# Antibody side chains at an acylphosphatase interface

The target, a bacterial acylphosphatase: MRSSKIRVHAVYRGRIQGVGFRFTAQRYANEIGVTGYVKNLWSGQVEIVAEGEREKVETFLEKIKNGLLSRYIDDVETHYSEYTGAFRDFHVRF

The starting antibody Fv, with heavy (HC) and light (LC) chains each numbered sequentially: VH: QITLKESGPTLVKPTQTLTLTCTVSGFSLTSRPVHWIRQPPGKALEWLGVIAWTDKTLYNAAFMSRLTITKDNSKNQVVLTMNNMDPVDTATYYCARASPRGPLIDYWGQGTLVTVSS VL: DIQMTQSPSSLSASVGDRVTITCKASQDIYDELAWYQQKPGKAPKLLIYDAFFRFTGVPDRFSGSGYGTDFTFTISSLQPEDIATYFCQQYYSGPTTFGQGTKLEIK

Predicted structure:
């Protein structure tokens, strides 16, 4: 039986710092029910790590890609991996 | 195949300026940041700085007064310039690529030993 | 700056032994820690990232654990080719910093 839970690492490029990207991502994650974090990187990128049911994680990523944040995103690199259960919430890392 | 290679002088006199070139292959400098890191003989690695795909730079505060990182995306080259070299700056200098999973490093160059002496 | 304190500085063990190396961060870095292997005269290679995950192609005898400030790297059954220096890196905040390394030798 395959696990339905997954982990994703996504790194976003664009005009994405200072536009409420992290707050919006956290709100989406809480609404959809995924755990993990969002962090501004030194390079100007934004990193998201999300864990949860595959369908929910994919819905979360689609909402970022196609929702209000889409106009700030120039590119994204995404890597899937095994669920760890390391997170109790979806938080902003500083 | 992803590679990074450092080139430049291996011997520098005190007070001189060091210029090292990192030539990359297998990825675009518009897709990944590149770091410069050094290792003095027998000591821990020291992060010097990073240049992002946007040419934005961040430098370690301990070195920022004498450090410049630039790049040429079309030549696949990242250049480290470090002014006023001192014998304590003797180290192996590495360039390295940031991982697709965030700020960690996934590929390192072979490194080049730079000796600073009279 | 976040200081990484690594122990032990050197270690000698036999083939087949379980080897454990630790890193301690001077402040909370969550899971933003990597482990590297550096063989003499060669570039470092990434082994473990985000405290737990093996990088592509890394054998399962290598593992990592920890969260917050205390991190452990383990080789479950030491092999002759594992002679190297191992070091950690934090990439959570400020200038990324490295542990001073653990030189591992085979008896």
């Amino acid at each position: 039986m395959r696990s339905s839970k997954i982990r994703v690492h996504a790194v976003y490029r664009g005009r994405i710092q200072g536009v409420g990207f992290r707050f919006t991502a956290q709100r989406y994650a809480n609404e959809i029910g995924v755990t993990g974090y969002v962090k501004n990187l030194w390079s100007g990128q934004v990193e998201i790590v999300a864990e949860g049911e595959r369908e929910k994680v994919e819905t979360f990523l689609e909402k970022i890609k196609n929702g209000l944040l889409s106009r700030y995103i120039d590119d994204v690199e995404t890597h899937y991996s095994e669920y760890t259960g390391a997170f109790r919430d979806f938080h902003v890392r500083f | 195949q992803i590679t990074l290679k450092e080139s430049g002088p291996t011997l520098v006199k005190p007070t001189q300026t060091l210029t090292l070139t990192c030539t990359v292959s297998g990825f675009s400098l518009t897709s990944r940041p590149v770091h410069w890191i050094r290792q003095p003989p027998g000591k821990a690695l020291e992060w010097l700085g990073v240049i992002a795909w946007t040419d934005k730079t961040l430098y370690n505060a301990a070195f920022m007064s004498r450090l410049t990182i630039t790049k040429d995306n079309s030549k696949n080259q990242v250049v480290l310039t470090m002014n006023n070299m001192d014998p304590v700056d003797t180290a192996t200098y590495y360039c390295a690529r940031a991982s697709p999973r965030g700020p960690l490093i996934d590929y390192w160059g072979q490194g080049t030993l730079v000796t600073v002496s009279s | 700056d976040i200081q990484m304190t690594q122990s032990p500085s050197s270690l000698s063990a036999s083939v087949g032994d379980r080897v454990t190396i630790t890193c301690k961060a001077s402040q909370d870095i969550y899971d933003e820690l990597a482990w590297y292997q550096q063989k003499p005269g060669k570039a470092p290679k990434l082994l473990i990232y985000d405290a737990f995950f093996r990088f592509t192609g890394v054998p399962d005898r290598f593992s990592g654990s920890g969260y917050g400030t205390d991190f452990t790297f383990t080789i479950s059954s030491l092999q002759p080719e594992d002679i190297a220096t191992y070091f950690c890196q934090q990439y959570y905040s400020g200038p990324t910093t490295f542990g001073q390394g653990t030189k591992l030798e085979i008896k």

None of these antibodies was made or assayed, and all structures and binding effects are predictions.

## The heavy-chain loops and LC Glu32

The first variant carried HC Thr54→Gln, at a CDR-H2 position with no lasting target contact. The change was predicted to destabilize the complex severely. No reliable pose emerged, so the contacts offered no explanation, although the loop may have needed a short side chain there.

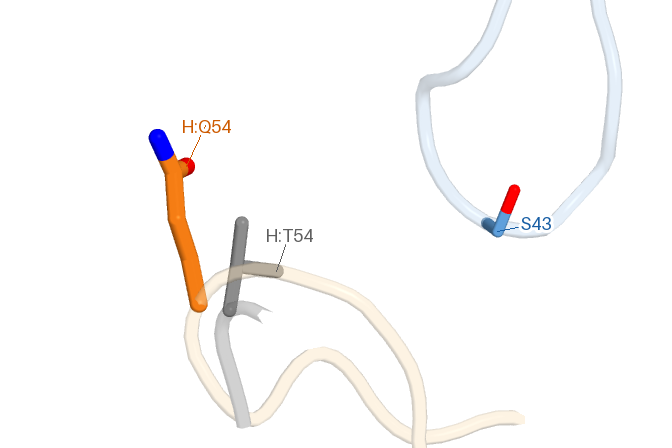
HC Thr54→Gln overlaid on the reference pose near target Ser43, with the old side chain gray, the new one orange and the target blue. The close-ups each come from a single predicted structure, whose polar contacts are dashed; only those that persist from model to model count as bonds in the text.

HC Pro103→Ser replaced a CDR-H3 proline that also lacked a steady partner. It was predicted to be beneficial, and this variant became the reference. The serine hydrogen-bonded to target Trp42, and the HC Pro100 backbone to target Gln45. HC Arg101 left target His79 to pack against target Glu47 and form a salt bridge with it. Removing the rigid proline probably let the loop settle differently.

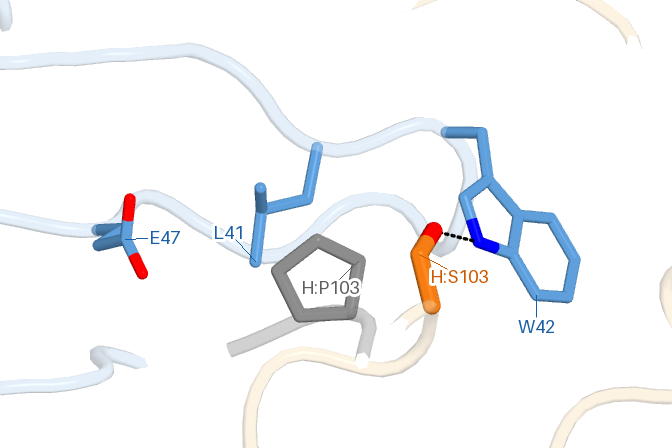
HC Pro103→Ser with target Leu41, Trp42 and Glu47.

In CDR-H2, HC Thr57→Lys altered a residue with no persistent hold on the target. The prediction was neutral, and the change was not kept. Lysine found no partner either, and HC Arg101 lost its packing on target Glu47 at no apparent cost.

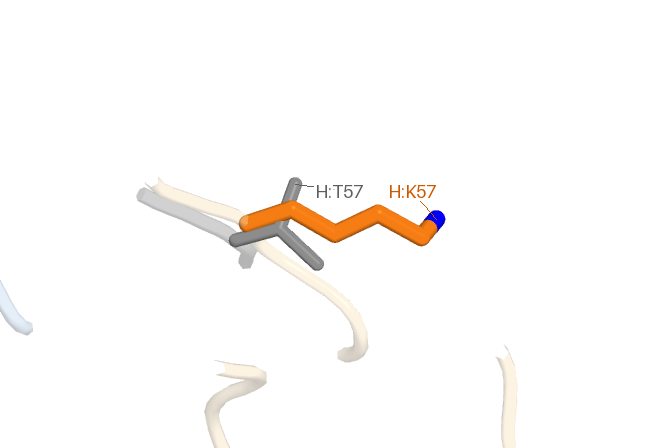
HC Thr57→Lys, with no target residue near enough to draw.

HC Ser103→Ile came with LC Glu32→His. The serine had bonded to target Trp42, while the glutamate formed salt bridges with target Lys39 and Arg93, despite lying near target Glu47. The pair was predicted to be strongly deleterious and gave no dependable pose. Losing the hydroxyl, the negative charge or both could have been responsible.

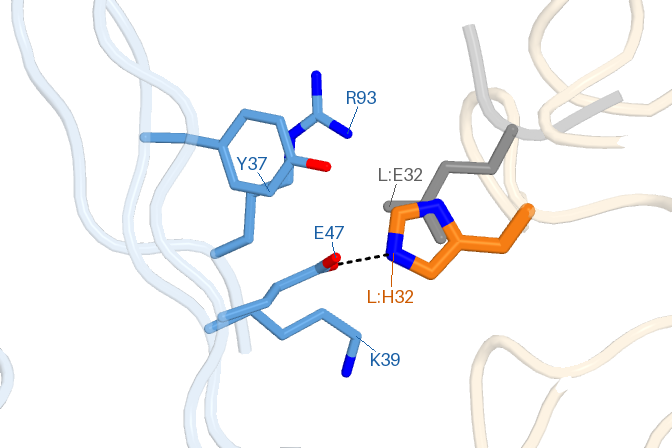
LC Glu32→His among target Tyr37, Lys39, Glu47 and Arg93.

HC Leu58→Lys put a charge where leucine had rested against target Trp42. Predicted stability was essentially unchanged, so leucine stayed. Lysine lay against the same ring, its hydrocarbon stem presumably standing in for leucine.

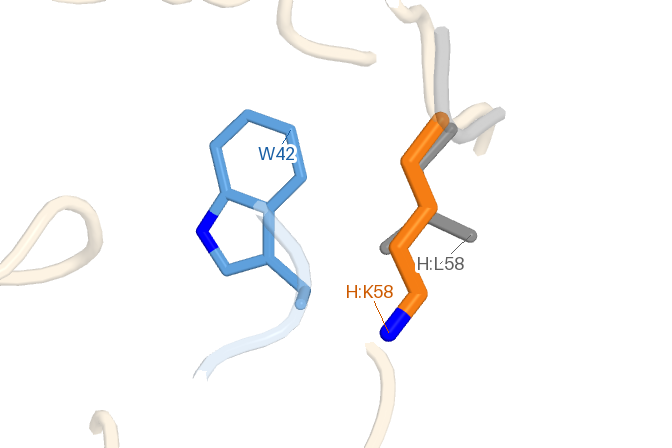
HC Leu58→Lys beside target Trp42.

## CDR-H1, CDR-H3 and the light chain near target Arg7

The next variant combined HC Pro33→Asp with LC Phe53→Leu. The proline had grazed target Trp42, and the phenylalanine had covered target Arg7, Ser81 and Thr84. Together they were predicted to stabilize the complex, and both entered the reference. The aspartate only brushed target Trp42 and Ser43, while the leucine kept the Arg7 contact. LC Tyr92 gained packing on target Arg93, but the hydrogen bonds from HC Pro100 and Ser103 disappeared. These mixed shifts did not explain the gain or single out either change.

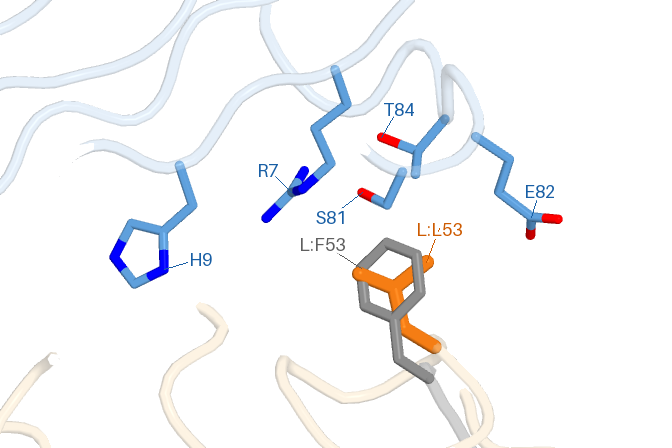
LC Phe53→Leu with target Arg7, Ser81 and Thr84.

HC Ser31→Val was paired with HC Arg101→Gln. The serine's backbone had bonded to target Arg13. The arginine had packed against and hydrogen-bonded to target His9, besides its salt bridge to target Glu47. This variant was predicted to be deleterious. Valine scarcely reached Arg13, and glutamine retained only the His9 packing, suggesting that the lost polar interactions mattered.

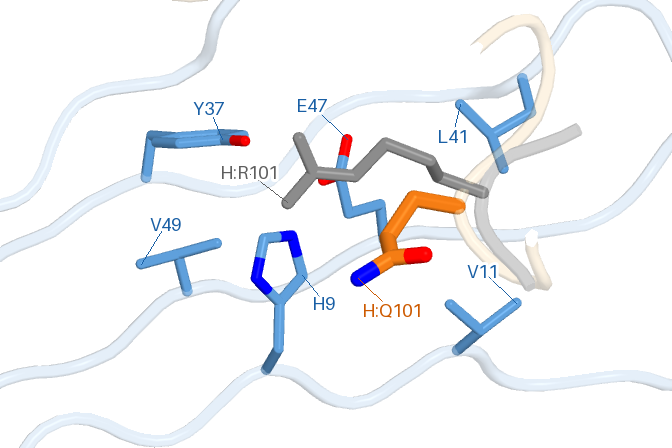
HC Arg101→Gln with target His9, Val11 and Glu47.

## Around target Lys39, Arg93 and Trp42

LC Tyr30→Trp and LC Glu32→Asp changed two CDR-L1 residues: the tyrosine lying against target Arg93 and the glutamate bridging target Lys39 and Arg93. A large destabilization was predicted, with no trustworthy pose. Aspartate keeps the charge but may have been too short to reach both partners, or tryptophan may have been too bulky.

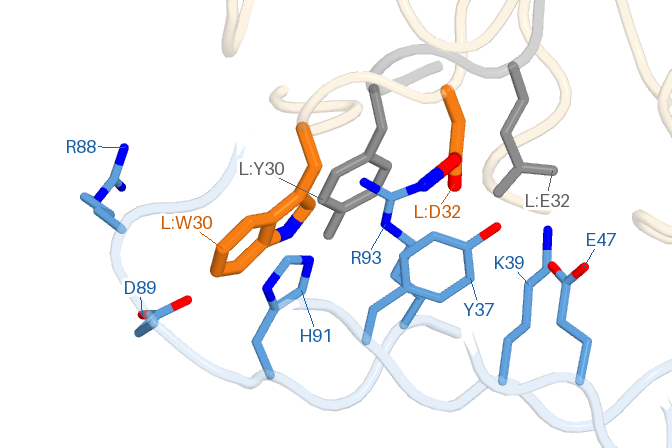
LC Tyr30→Trp and Glu32→Asp near target Lys39, His91 and Arg93.

HC Ser31→Met accompanied LC Tyr92→Phe. The serine had a backbone bond to target Arg13. The tyrosine had packed against target Lys39, Arg93 and Phe94, with hydrogen bonds from its own backbone to Lys39 and from its side chain to the Phe94 backbone. The pair was predicted to be neutral and was set aside. Methionine kept the backbone bond and added packing on Arg13, whereas phenylalanine kept only the backbone bond to Lys39. Either the tyrosine's other contacts were dispensable or methionine offset their loss.

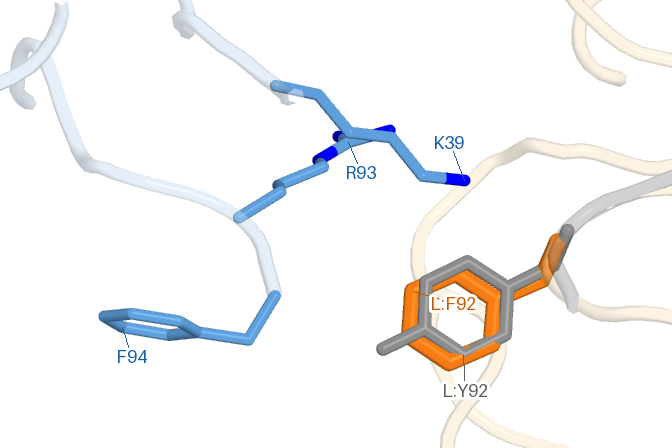
LC Tyr92→Phe with target Lys39, Arg93 and Phe94.

LC Tyr92→Asn altered that same tyrosine, now alongside LC Asp31→Tyr, where the aspartate had formed a salt bridge with target Arg93. The combination was predicted to be highly deleterious, and the antibody could not be placed reliably. Removing both an acid and a ring from around Arg93 was a plausible cause.

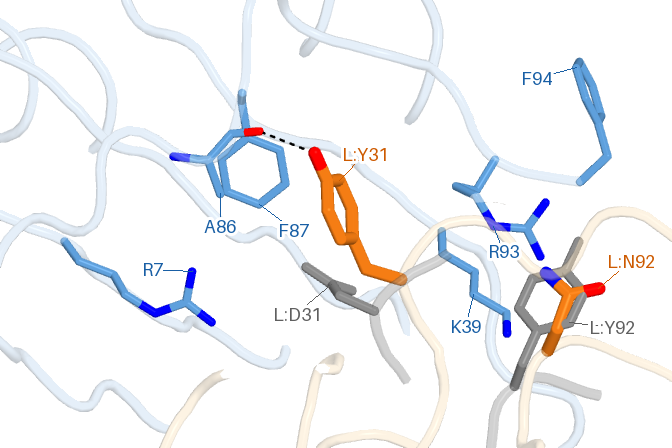
LC Asp31→Tyr and Tyr92→Asn near target Lys39, Arg93 and Phe94.

HC Ser31→Tyr and HC Lys56→Asp replaced the backbone partner of target Arg13 and a lysine lying along target Trp42. They were predicted to destabilize the complex greatly, leaving no credible pose. Aspartate lacks lysine's long stem for covering a ring, though crowding by the new tyrosine was also possible.

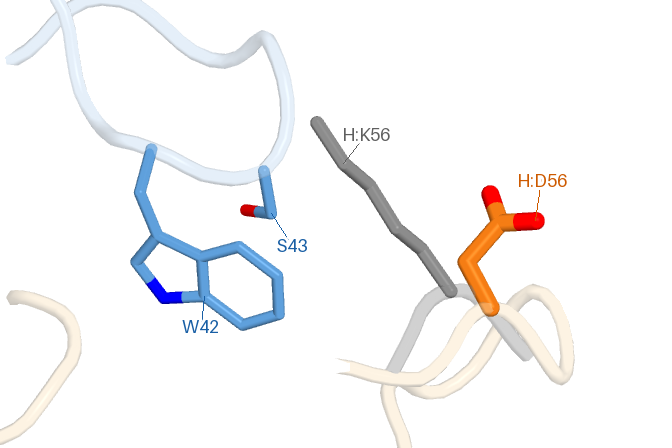
HC Lys56→Asp overlaid on the reference pose beside target Trp42 and Ser43.

Another variant joined HC Leu58→Thr to LC Tyr30→Asp, at residues that had packed against target Trp42 and Arg93, respectively. The predicted effect was severely deleterious, and the binding geometry was unresolved. Both replacements were smaller and more polar, so lost packing may have outweighed any attraction between the new acid and Arg93.

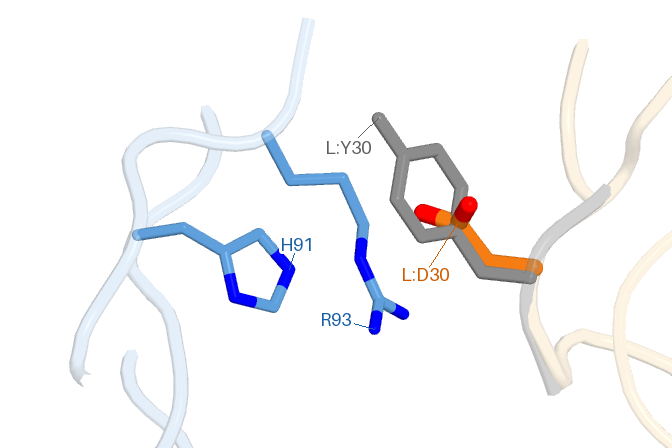
LC Tyr30→Asp overlaid on the reference pose near target His91 and Arg93.

LC Tyr91→Asn removed a CDR-L3 ring that only skimmed target Lys39. It was predicted to make little difference, and the reference stood. Asparagine touched Lys39 just as lightly, consistent with a peripheral role. Elsewhere, HC Lys56 gained packing on target Ser43 and LC Tyr92 lost its packing on target Arg93.

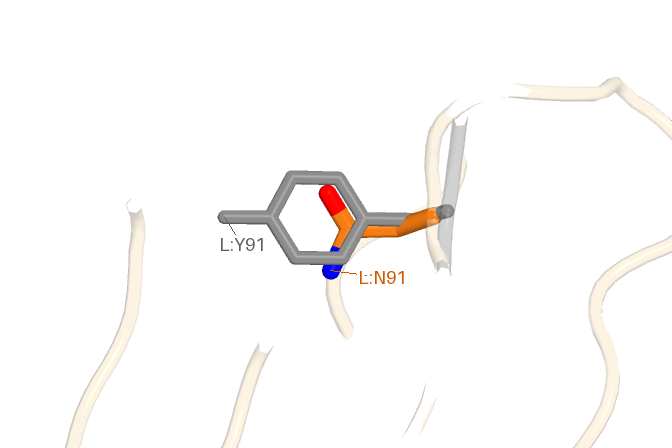
LC Tyr91→Asn, with no target residue close enough to show.

LC Glu32→Trp, made alone, replaced the acid shared by target Lys39 and Arg93. It was predicted to be strongly destabilizing, and no reliable pose was found. As with the histidine and aspartate variants, the result suggested a need for glutamate's combination of charge and reach, although tryptophan's bulk could also have contributed.

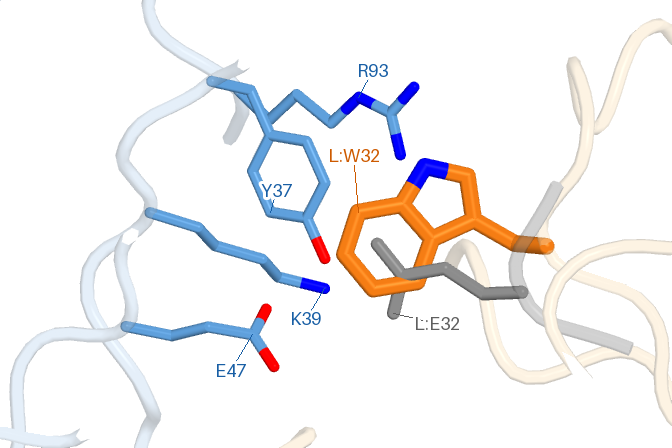
LC Glu32→Trp among target Tyr37, Lys39, Glu47 and Arg93.

## CDR-L2 and the heavy-chain contacts

LC Phe52→Leu trimmed a side chain that had lain against target Thr84 and Ala86. The change was predicted to stabilize the complex and was carried into the reference. Leucine retained only the Thr84 contact, so the contacts did not account for the benefit. A smaller residue may simply have fitted more easily.

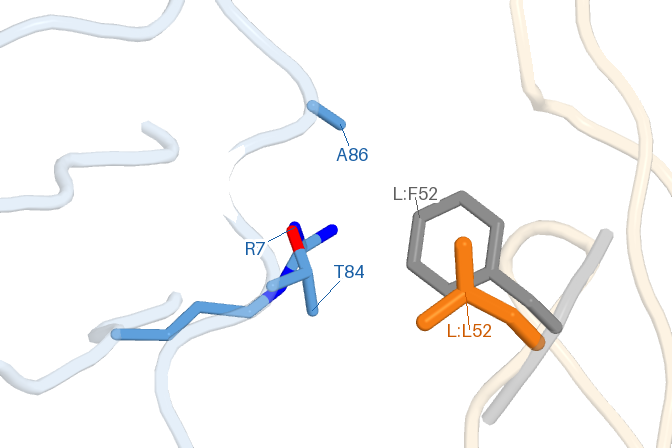
LC Phe52→Leu with target Arg7, Thr84 and Ala86.

HC Thr30→Val and HC Leu58→Ile were substitutions of similar size, at a threonine whose backbone bonded to target Arg13 and the leucine against target Trp42. The prediction was deleterious. Isoleucine still packed on the ring, but valine lost the hydrogen bond and hardly met Arg13. A side chain can influence where its backbone sits, which may have happened here, though neither change was tried alone.

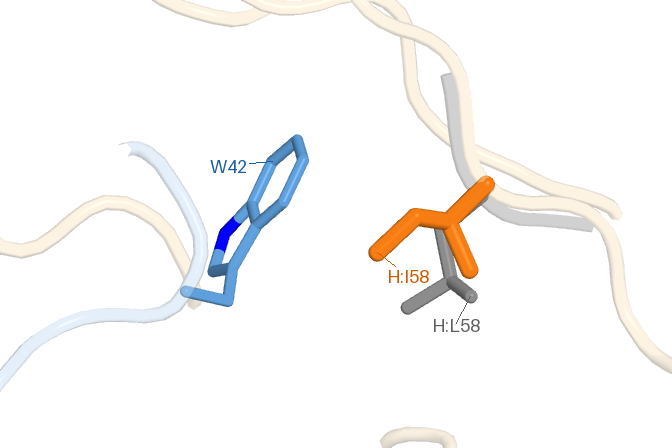
HC Leu58→Ile beside target Trp42.

LC Tyr30→Phe was combined with LC Asp50→Thr. The tyrosine had rested on target Arg93, and the aspartate had made a salt bridge with target Arg7. This pair was predicted to destabilize the complex sharply. Phenylalanine preserved the packing, whereas threonine made only glancing contact with Arg7. The missing salt bridge was the likelier cause, but the lost tyrosine hydroxyl could not be excluded.

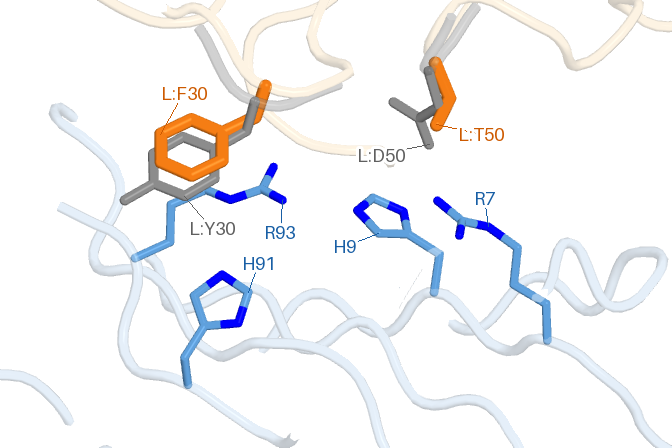
LC Tyr30→Phe and Asp50→Thr with target Arg7 and Arg93.

HC Ala52→Trp and HC Arg101→Asn changed an alanine tucked against target Trp42 and the arginine engaging target His9 and Glu47. They were predicted to be highly deleterious and yielded no convincing pose. The new tryptophan may have collided with Trp42, while asparagine, like glutamine earlier, could not supply the salt bridge.

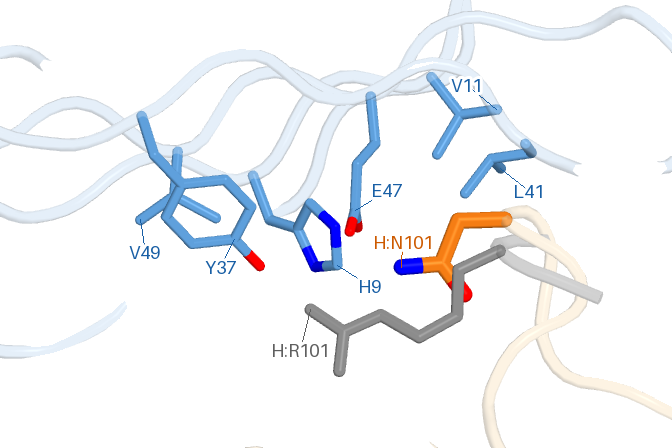
HC Arg101→Asn overlaid on the reference pose near target His9 and Glu47.

## The whole interface

The best design carried HC Pro33→Asp, HC Pro103→Ser, LC Phe52→Leu and LC Phe53→Leu, which together were predicted to be strongly beneficial relative to the start.

Its sequence: VH: QITLKESGPTLVKPTQTLTLTCTVSGFSLTSRDVHWIRQPPGKALEWLGVIAWTDKTLYNAAFMSRLTITKDNSKNQVVLTMNNMDPVDTATYYCARASPRGSLIDYWGQGTLVTVSS VL: DIQMTQSPSSLSASVGDRVTITCKASQDIYDELAWYQQKPGKAPKLLIYDALLRFTGVPDRFSGSGYGTDFTFTISSLQPEDIATYFCQQYYSGPTTFGQGTKLEIK

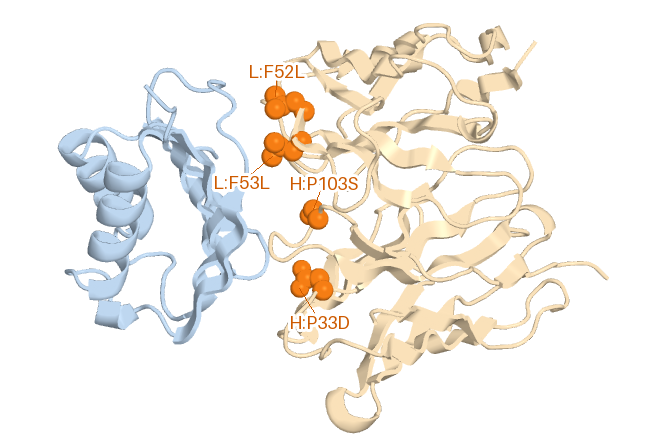
The final complex, with the target pale blue, the antibody pale orange and side chains that differ from the start as orange spheres.

The predictions favored light-chain acids facing the target's basic residues: LC Glu32 for Lys39 and Arg93, LC Asp31 for Arg93, and LC Asp50 for Arg7. They also favored an aromatic LC Tyr30 against target Arg93 and a long, positive HC Arg101 at target His9 and Glu47. Target Trp42 suited a small HC Ala52 and the hydrocarbon portions of HC Lys56 and Leu58, while target Arg13 was held by the backbones of HC Thr30 and Ser31. Most of these preferences were inferred from paired changes.

Single changes supported serine over proline at HC 103 and leucine over phenylalanine at LC 52. Overall, the predictions argued against removing salt bridges, shortening the packing residues around target Trp42 and Arg93, or putting glutamine at HC 54, a position that mattered even without a steady target contact.